A binder for the transcriptional coactivator p15 (PC4) C-terminal domain-containing protein from the Terrabacteria group faces mixed chemistry. Across the strands and helix of this site, oily leucines and phenylalanines lie alongside charged and polar side chains, and each gives up some water when covered.

Target sequence: MSEFKFEIVEHLLTLSESDKGWTKELNRVSFNGAEPKFDIRSWSPDHSKMGKGVTLTNDEFKIILDAFRG

Starting minibinder, 77 residues: SMEEEKNLKLVNEEIAYAYKVLEKYKDNKEVRAKVLLGLAYLLVLKVLLKEIEHEDFKKVVENLKKYIEDVVKEAEA

Modelled complex:
Amino acid sequence: MSEFKFEIVEHLLTLSESDKGWTKELNRVSFNGAEPKFDIRSWSPDHSKMGKGVTLTNDEFKIILDAFRG
Amino acid sequence: SMEEEKNLKLVNEEIAYAYKVLEKYKDNKEVRAKVLLGLAYLLVLKVLLKEIEHEDFKKVVENLKKYIEDVVKEAEA
Repeated sequence: MSEFKFEIVEHLLTLSESDKGWTKELNRVSFNGAEPKFDIRSWSPDHSKMGKGVTLTNDEFKIILDAFRG
Repeated sequence: SMEEEKNLKLVNEEIAYAYKVLEKYKDNKEVRAKVLLGLAYLLVLKVLLKEIEHEDFKKVVENLKKYIEDVVKEAEA
């Protein structure tokens, strides 16, 4: 039986931390074994629970970065 | 490639500088927030090194460098 799975492939940056130890992070995350995507999301202290967040493909982040190309 | 290696060096140097700024201004919430934004973009840009045209990559690093320098300039004014 297949279950939803995630793996933080690479931690890039911790943006903030709450009083209860939840962190907001920028990571490379693989969902269900797929190619990693950029993920900005809150995480429980042991990273066992995903909070709210957004996932961006490489192409989507390129569009955001394009604002800095000049 | 040689252009790729130059761009990797460039983005790594700016990432290192951003971390130095974070340490210097660790008690200034406004500076930290702005520098963390720039640092996040630099780290994403580094992940995308092989997927962005070399000249575009260089321009983005240069503009992020200016952004972080402007944050420091305002903090020291």

All structures here are computer models, and all binding effects are predicted from them rather than measured.

Problem 1. Binder Asn63, in helix 3, rests on target Phe68 and hydrogen-bonds to the backbone of Phe68 and Arg69. What does N63E do?

Solution. Predicted affinity decreases sharply, and no reliable binding pose emerges. Glutamate is longer and lacks asparagine's hydrogen-bond donor, so it probably cannot engage the backbone in the same way.

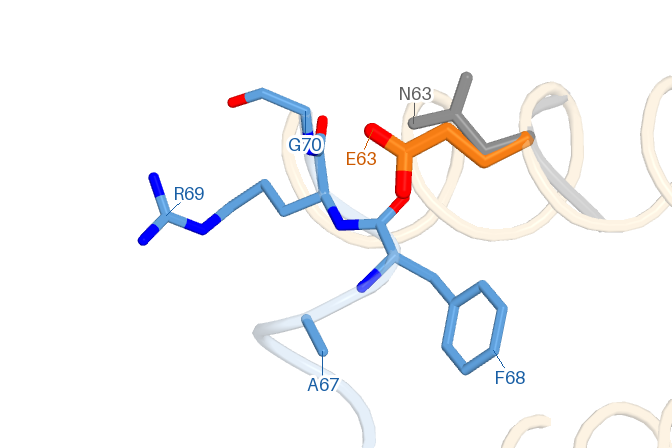
N63E overlaid on the earlier pose, with the old side chain gray, the new one orange, and target residues including Phe68 and Arg69 blue. Dashes in these pictures mark polar contacts in a single prediction; the description keeps to bonds found in a majority of the models.

Problem 2. In binder helix 2, Leu48 touches target Phe38 and Asn58. How does L48V fare?

Solution. It is predicted to impair binding severely, leaving the binder's placement uncertain. Valine is still hydrophobic but may be too short to reach these partners.

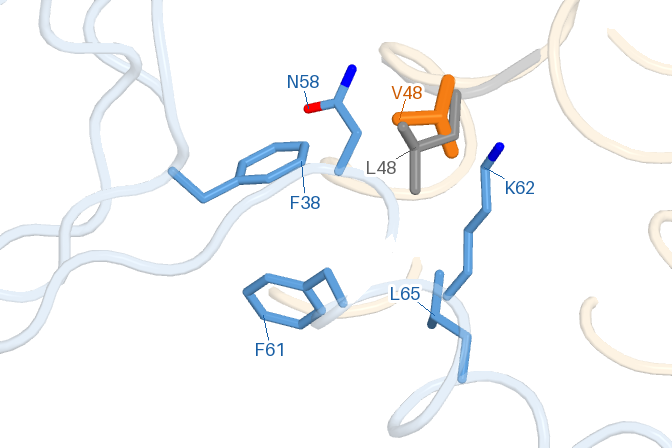
L48V on the earlier pose, near target Phe38, Asn58 and Phe61.

Problem 3. Binder Ala40, in helix 2, only grazes target Leu13 and Leu26. What follows from A40L?

Solution. Predicted affinity decreases greatly, and the complex cannot be modelled with confidence. A light contact need not imply spare room, and leucine may crowd the target's strands.

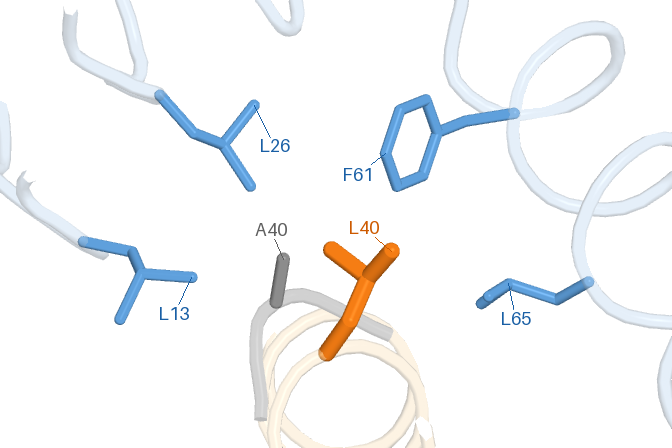
A40L with target Leu13, Leu26, Phe61 and Leu65.

Problem 4. What if the same alanine, at the edge of target Leu13 and Leu26, takes the mutation A40K?

Solution. This too is predicted to impair binding severely, with no dependable pose. Lysine brings charge near oily residues, but bulk is the likely difficulty common to both replacements.

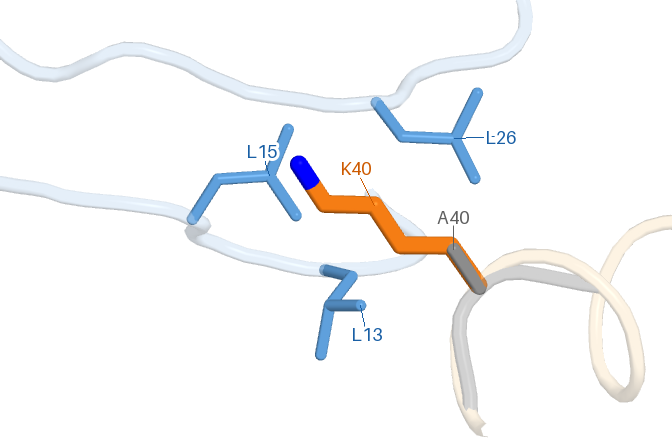
A40K on the earlier pose, beside target Leu13, Leu15 and Leu26.

Problem 5. Leu39 of binder helix 2 lies against target Leu13. What is the effect of L39F?

Solution. There is a large decrease in predicted affinity. No trustworthy contacts are available, though a rigid aromatic ring plausibly fits this spot less well than leucine.

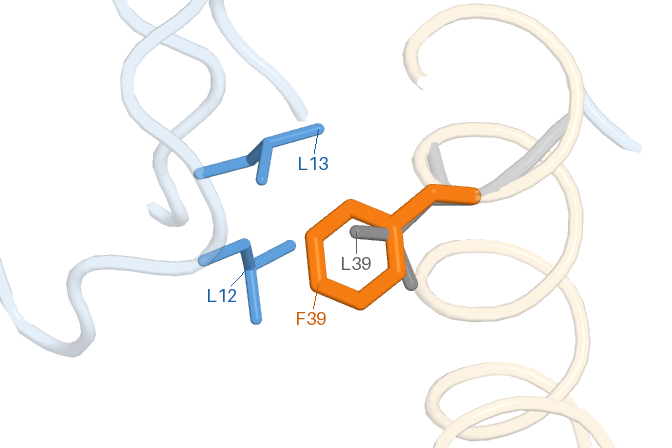
L39F on the earlier pose, next to target Leu12 and Leu13.

Problem 6. Binder Leu64, in helix 3, meets target Phe68. How does L64V compare?

Solution. The mutation is predicted to impair binding greatly, and the pose becomes uncertain. Valine's shorter reach and weaker preference for helices could both contribute.

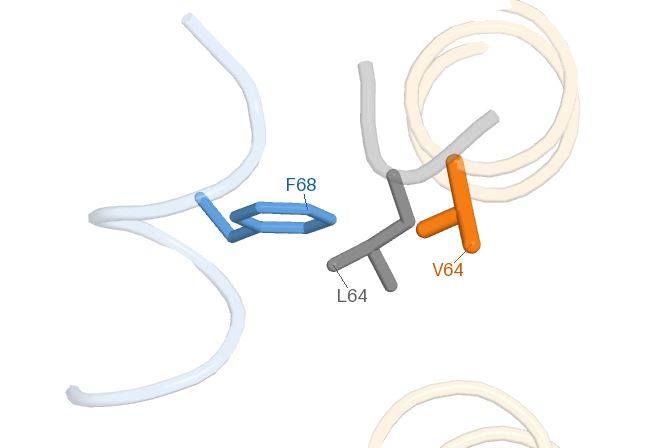
L64V with target Phe68.

Problem 7. Val60 in binder helix 3 sits against target Phe68 and Arg69. What happens with V60E?

Solution. Predicted affinity decreases steeply, with no convincing complex. Glutamate could in principle pair with the arginine, but burying a charge beside phenylalanine probably costs more than that would return.

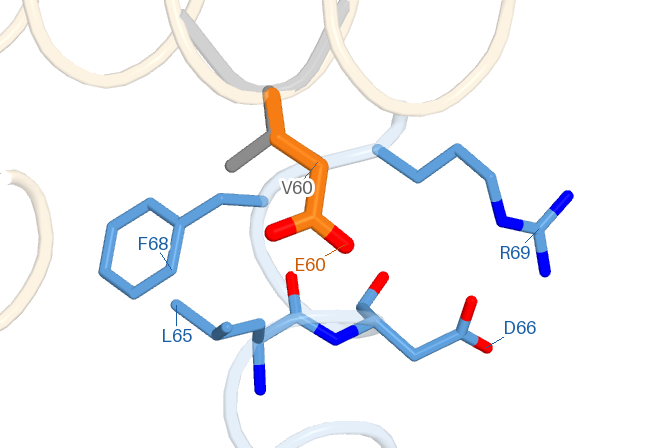
V60E on the earlier pose, near target Leu65, Phe68 and Arg69.

Problem 8. Binder Lys59, also in helix 3, leans on target Arg69. What does the charge reversal K59E do?

Solution. It is predicted to impair binding severely, and the binder has no clear placement. The contacts do not explain this, since opposite charges might be expected to attract.

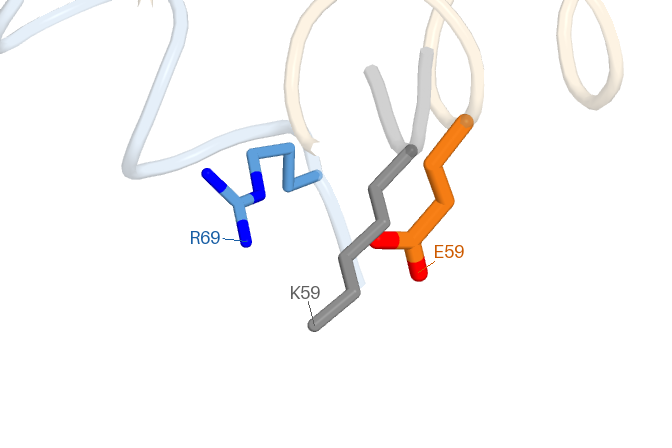
K59E with target Arg69.

Problem 9. The starting sequence is still the best design so far. Its Val44, in helix 2, contacts target Leu26, Phe38 and Phe61. How does V44G fare?

Solution. Predicted affinity increases, and V44G is carried forward. Gly44 only brushes Phe38 and Phe61, but binder Leu48 gains contact with target Phe61 and Lys62, while binder Tyr41 loses Phe61. Removing the side chain may let the helix settle more favorably, despite glycine's usual cost to helix stability.

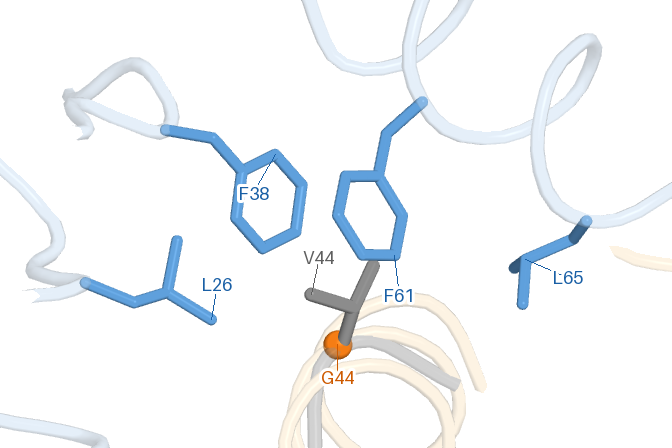
V44G among target Leu26, Phe38, Phe61 and Leu65.

Problem 10. In the Gly44 design, Tyr41 of helix 2 covers target Ile64, Leu65 and Phe68. What comes of Y41E?

Solution. Predicted affinity decreases greatly, and no reliable pose is found. Glutamate probably pays heavily for shedding water against this nonpolar patch.

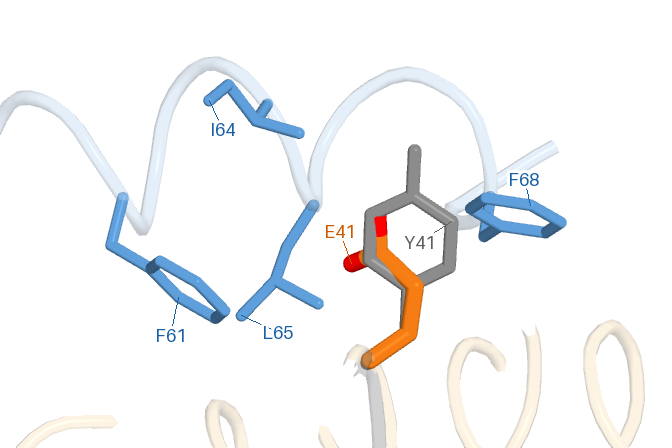
Y41E on the earlier pose, facing target Phe61, Ile64, Leu65 and Phe68.

Problem 11. Binder Glu51, in helix 2, touches target Asn58 and Lys62, with a hydrogen bond to the former and a salt bridge and backbone hydrogen bond to the latter. What does E51V change?

Solution. It is predicted to impair binding. Val51 makes no lasting target contact, binder Leu48 loses target Phe61, and a salt bridge between binder Asp56 and target Arg69 disappears. Glutamate's polar links likely help position the wider interface.

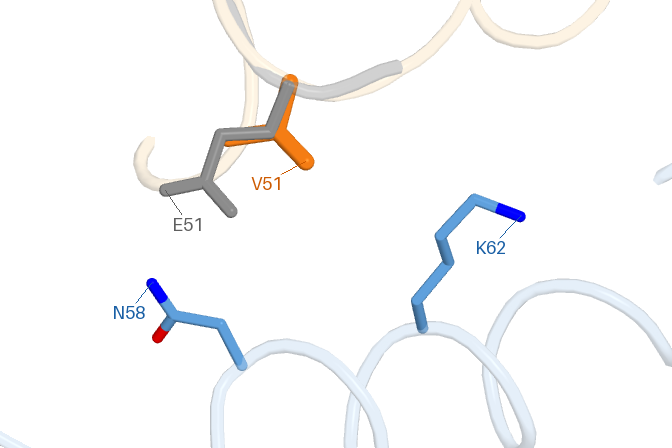
E51V with target Asn58 and Lys62.

Problem 12. This round replaces the same glutamate, the partner of target Asn58 and Lys62, through E51I. What is the result?

Solution. The decrease in predicted affinity is large, and the pose is uncertain. Like valine, isoleucine cannot form glutamate's side-chain bonds, which probably accounts for the loss, though not for its greater size.

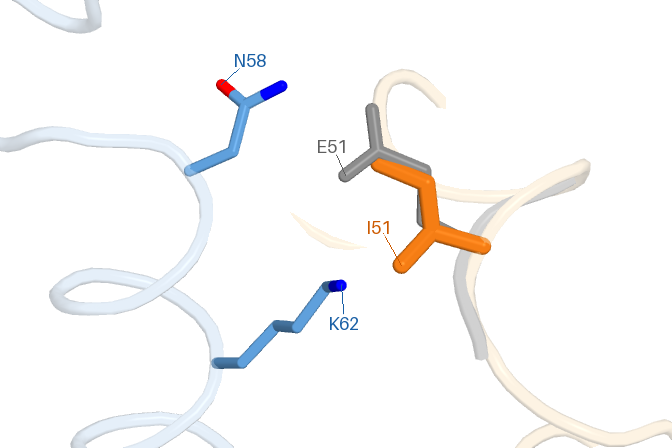
E51I on the earlier pose, beside target Asn58 and Lys62.

Problem 13. Binder Leu48 now touches target Phe38, Asn58, Phe61 and Lys62. What does L48Q do?

Solution. Glutamine is predicted to impair binding severely, yielding no credible complex. Its amide likely suits the aromatic rings poorly. Together with L48V, this suggests that the position needs both reach and hydrophobicity.

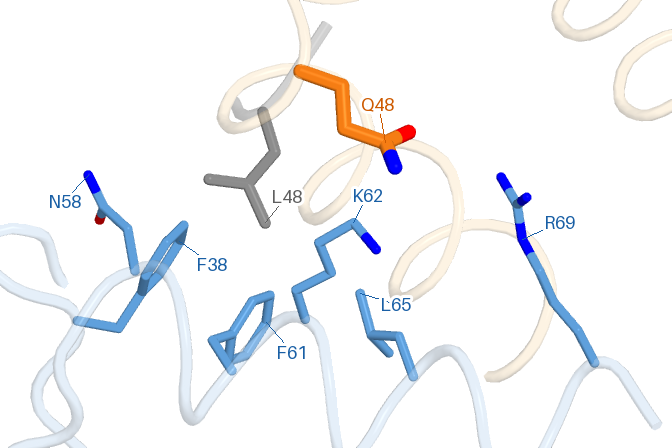
L48Q among target Phe38, Asn58, Phe61 and Lys62.

Problem 14. Back in helix 3, binder Val60 still rests on target Phe68 and Arg69. How does V60I compare?

Solution. Predicted affinity increases greatly, and V60I joins V44G in the best design so far. Ile60 keeps both partners and also reaches target Leu65. Its extra carbon appears to extend the nonpolar packing where glutamate would introduce a charge.

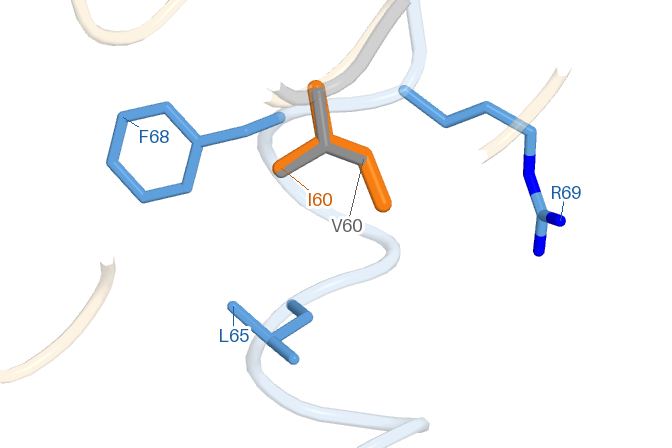
V60I with target Leu65, Phe68 and Arg69.

Problem 15. Binder Ile52, in the loop between helices 2 and 3, lies against target Lys62. What follows from I52D?

Solution. Predicted affinity decreases sharply. Asp52 forms a salt bridge with Lys62, binder Glu51 gains one with target Arg28, and binder Lys59 picks up contact with target Arg69. However, Glu51 loses its packing against Asn58 and Lys62 and its backbone hydrogen bond to Lys62. The new charge pairs apparently cannot repay the loss of close fit.

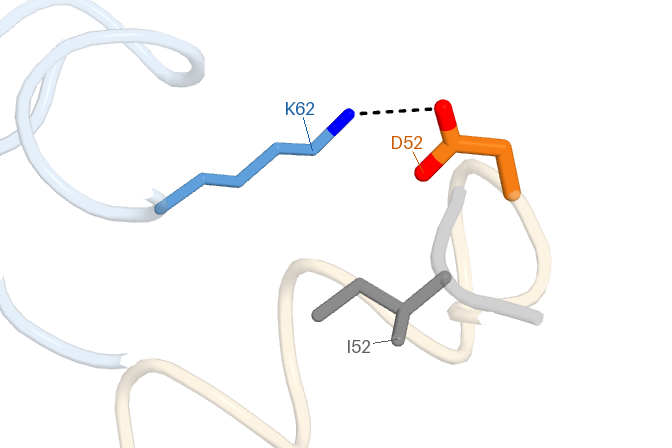
I52D near target Lys62, with the old binder overlaid on the new pose.

Problem 16. Tyr41 in binder helix 2 still contacts target Ile64, Leu65 and Phe68. What is the effect of Y41L?

Solution. The mutation is predicted to improve binding and is kept. Leu41 retains Leu65 and Phe68 and trades Ile64 for target Phe61. Elsewhere, binder Lys59 gains contact with target Arg69, and binder Glu51 loses its packing against target Lys62. Leucine probably fits this oily patch more neatly than tyrosine, without the charge that glutamate brings.

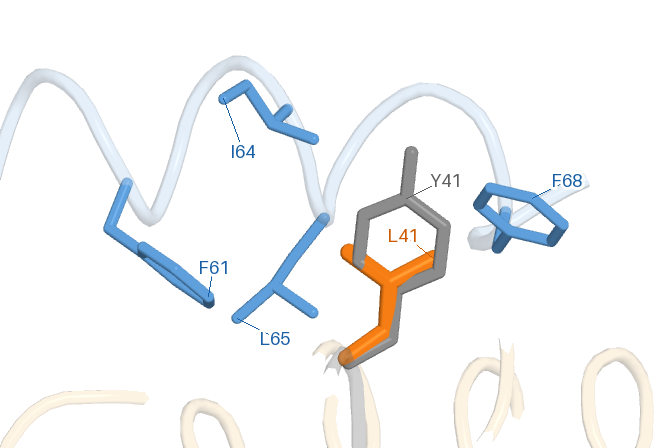
Y41L with target Phe61, Ile64, Leu65 and Phe68.

The best design overall combines Y41L, V44G and V60I, and its predicted affinity is far above that of the start, with a confidently modelled interface.

Final sequence: SMEEEKNLKLVNEEIAYAYKVLEKYKDNKEVRAKVLLGLALLLGLKVLLKEIEHEDFKKIVENLKKYIEDVVKEAEA

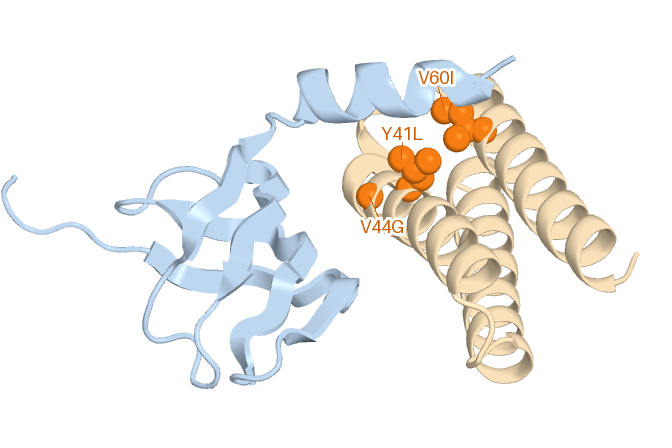
The final complex, with the target pale blue, the binder pale orange, and side chains that differ from the start as orange spheres.

The predictions favor a closely fitted aliphatic face on the binder. Leu36, Leu39, Leu43 and Val47 cover the target's strands around Leu12 and Leu13, while binder Leu48 spans target Phe38 and Phe61. Binder Leu41, Leu45, Ile60 and Leu64 meet the target helix around Leu65 and Phe68. Small residues are preferred at binder positions 40 and 44, with alanine and glycine respectively the best of those tried. Polar anchors complete the interface: binder Glu51 for target Asn58 and Lys62, and binder Asn63 for the backbone of target Phe68 and Arg69.

On the binder, the predictions disfavor added bulk at 39 and 40, shortening at 48 and 64, polar or charged groups at 41, 48 and 60, and the loss of either polar anchor. They also caution against adding acids merely because a target lysine or arginine is near, since doing so at 52, 59, 60 or 63 greatly decreases predicted affinity.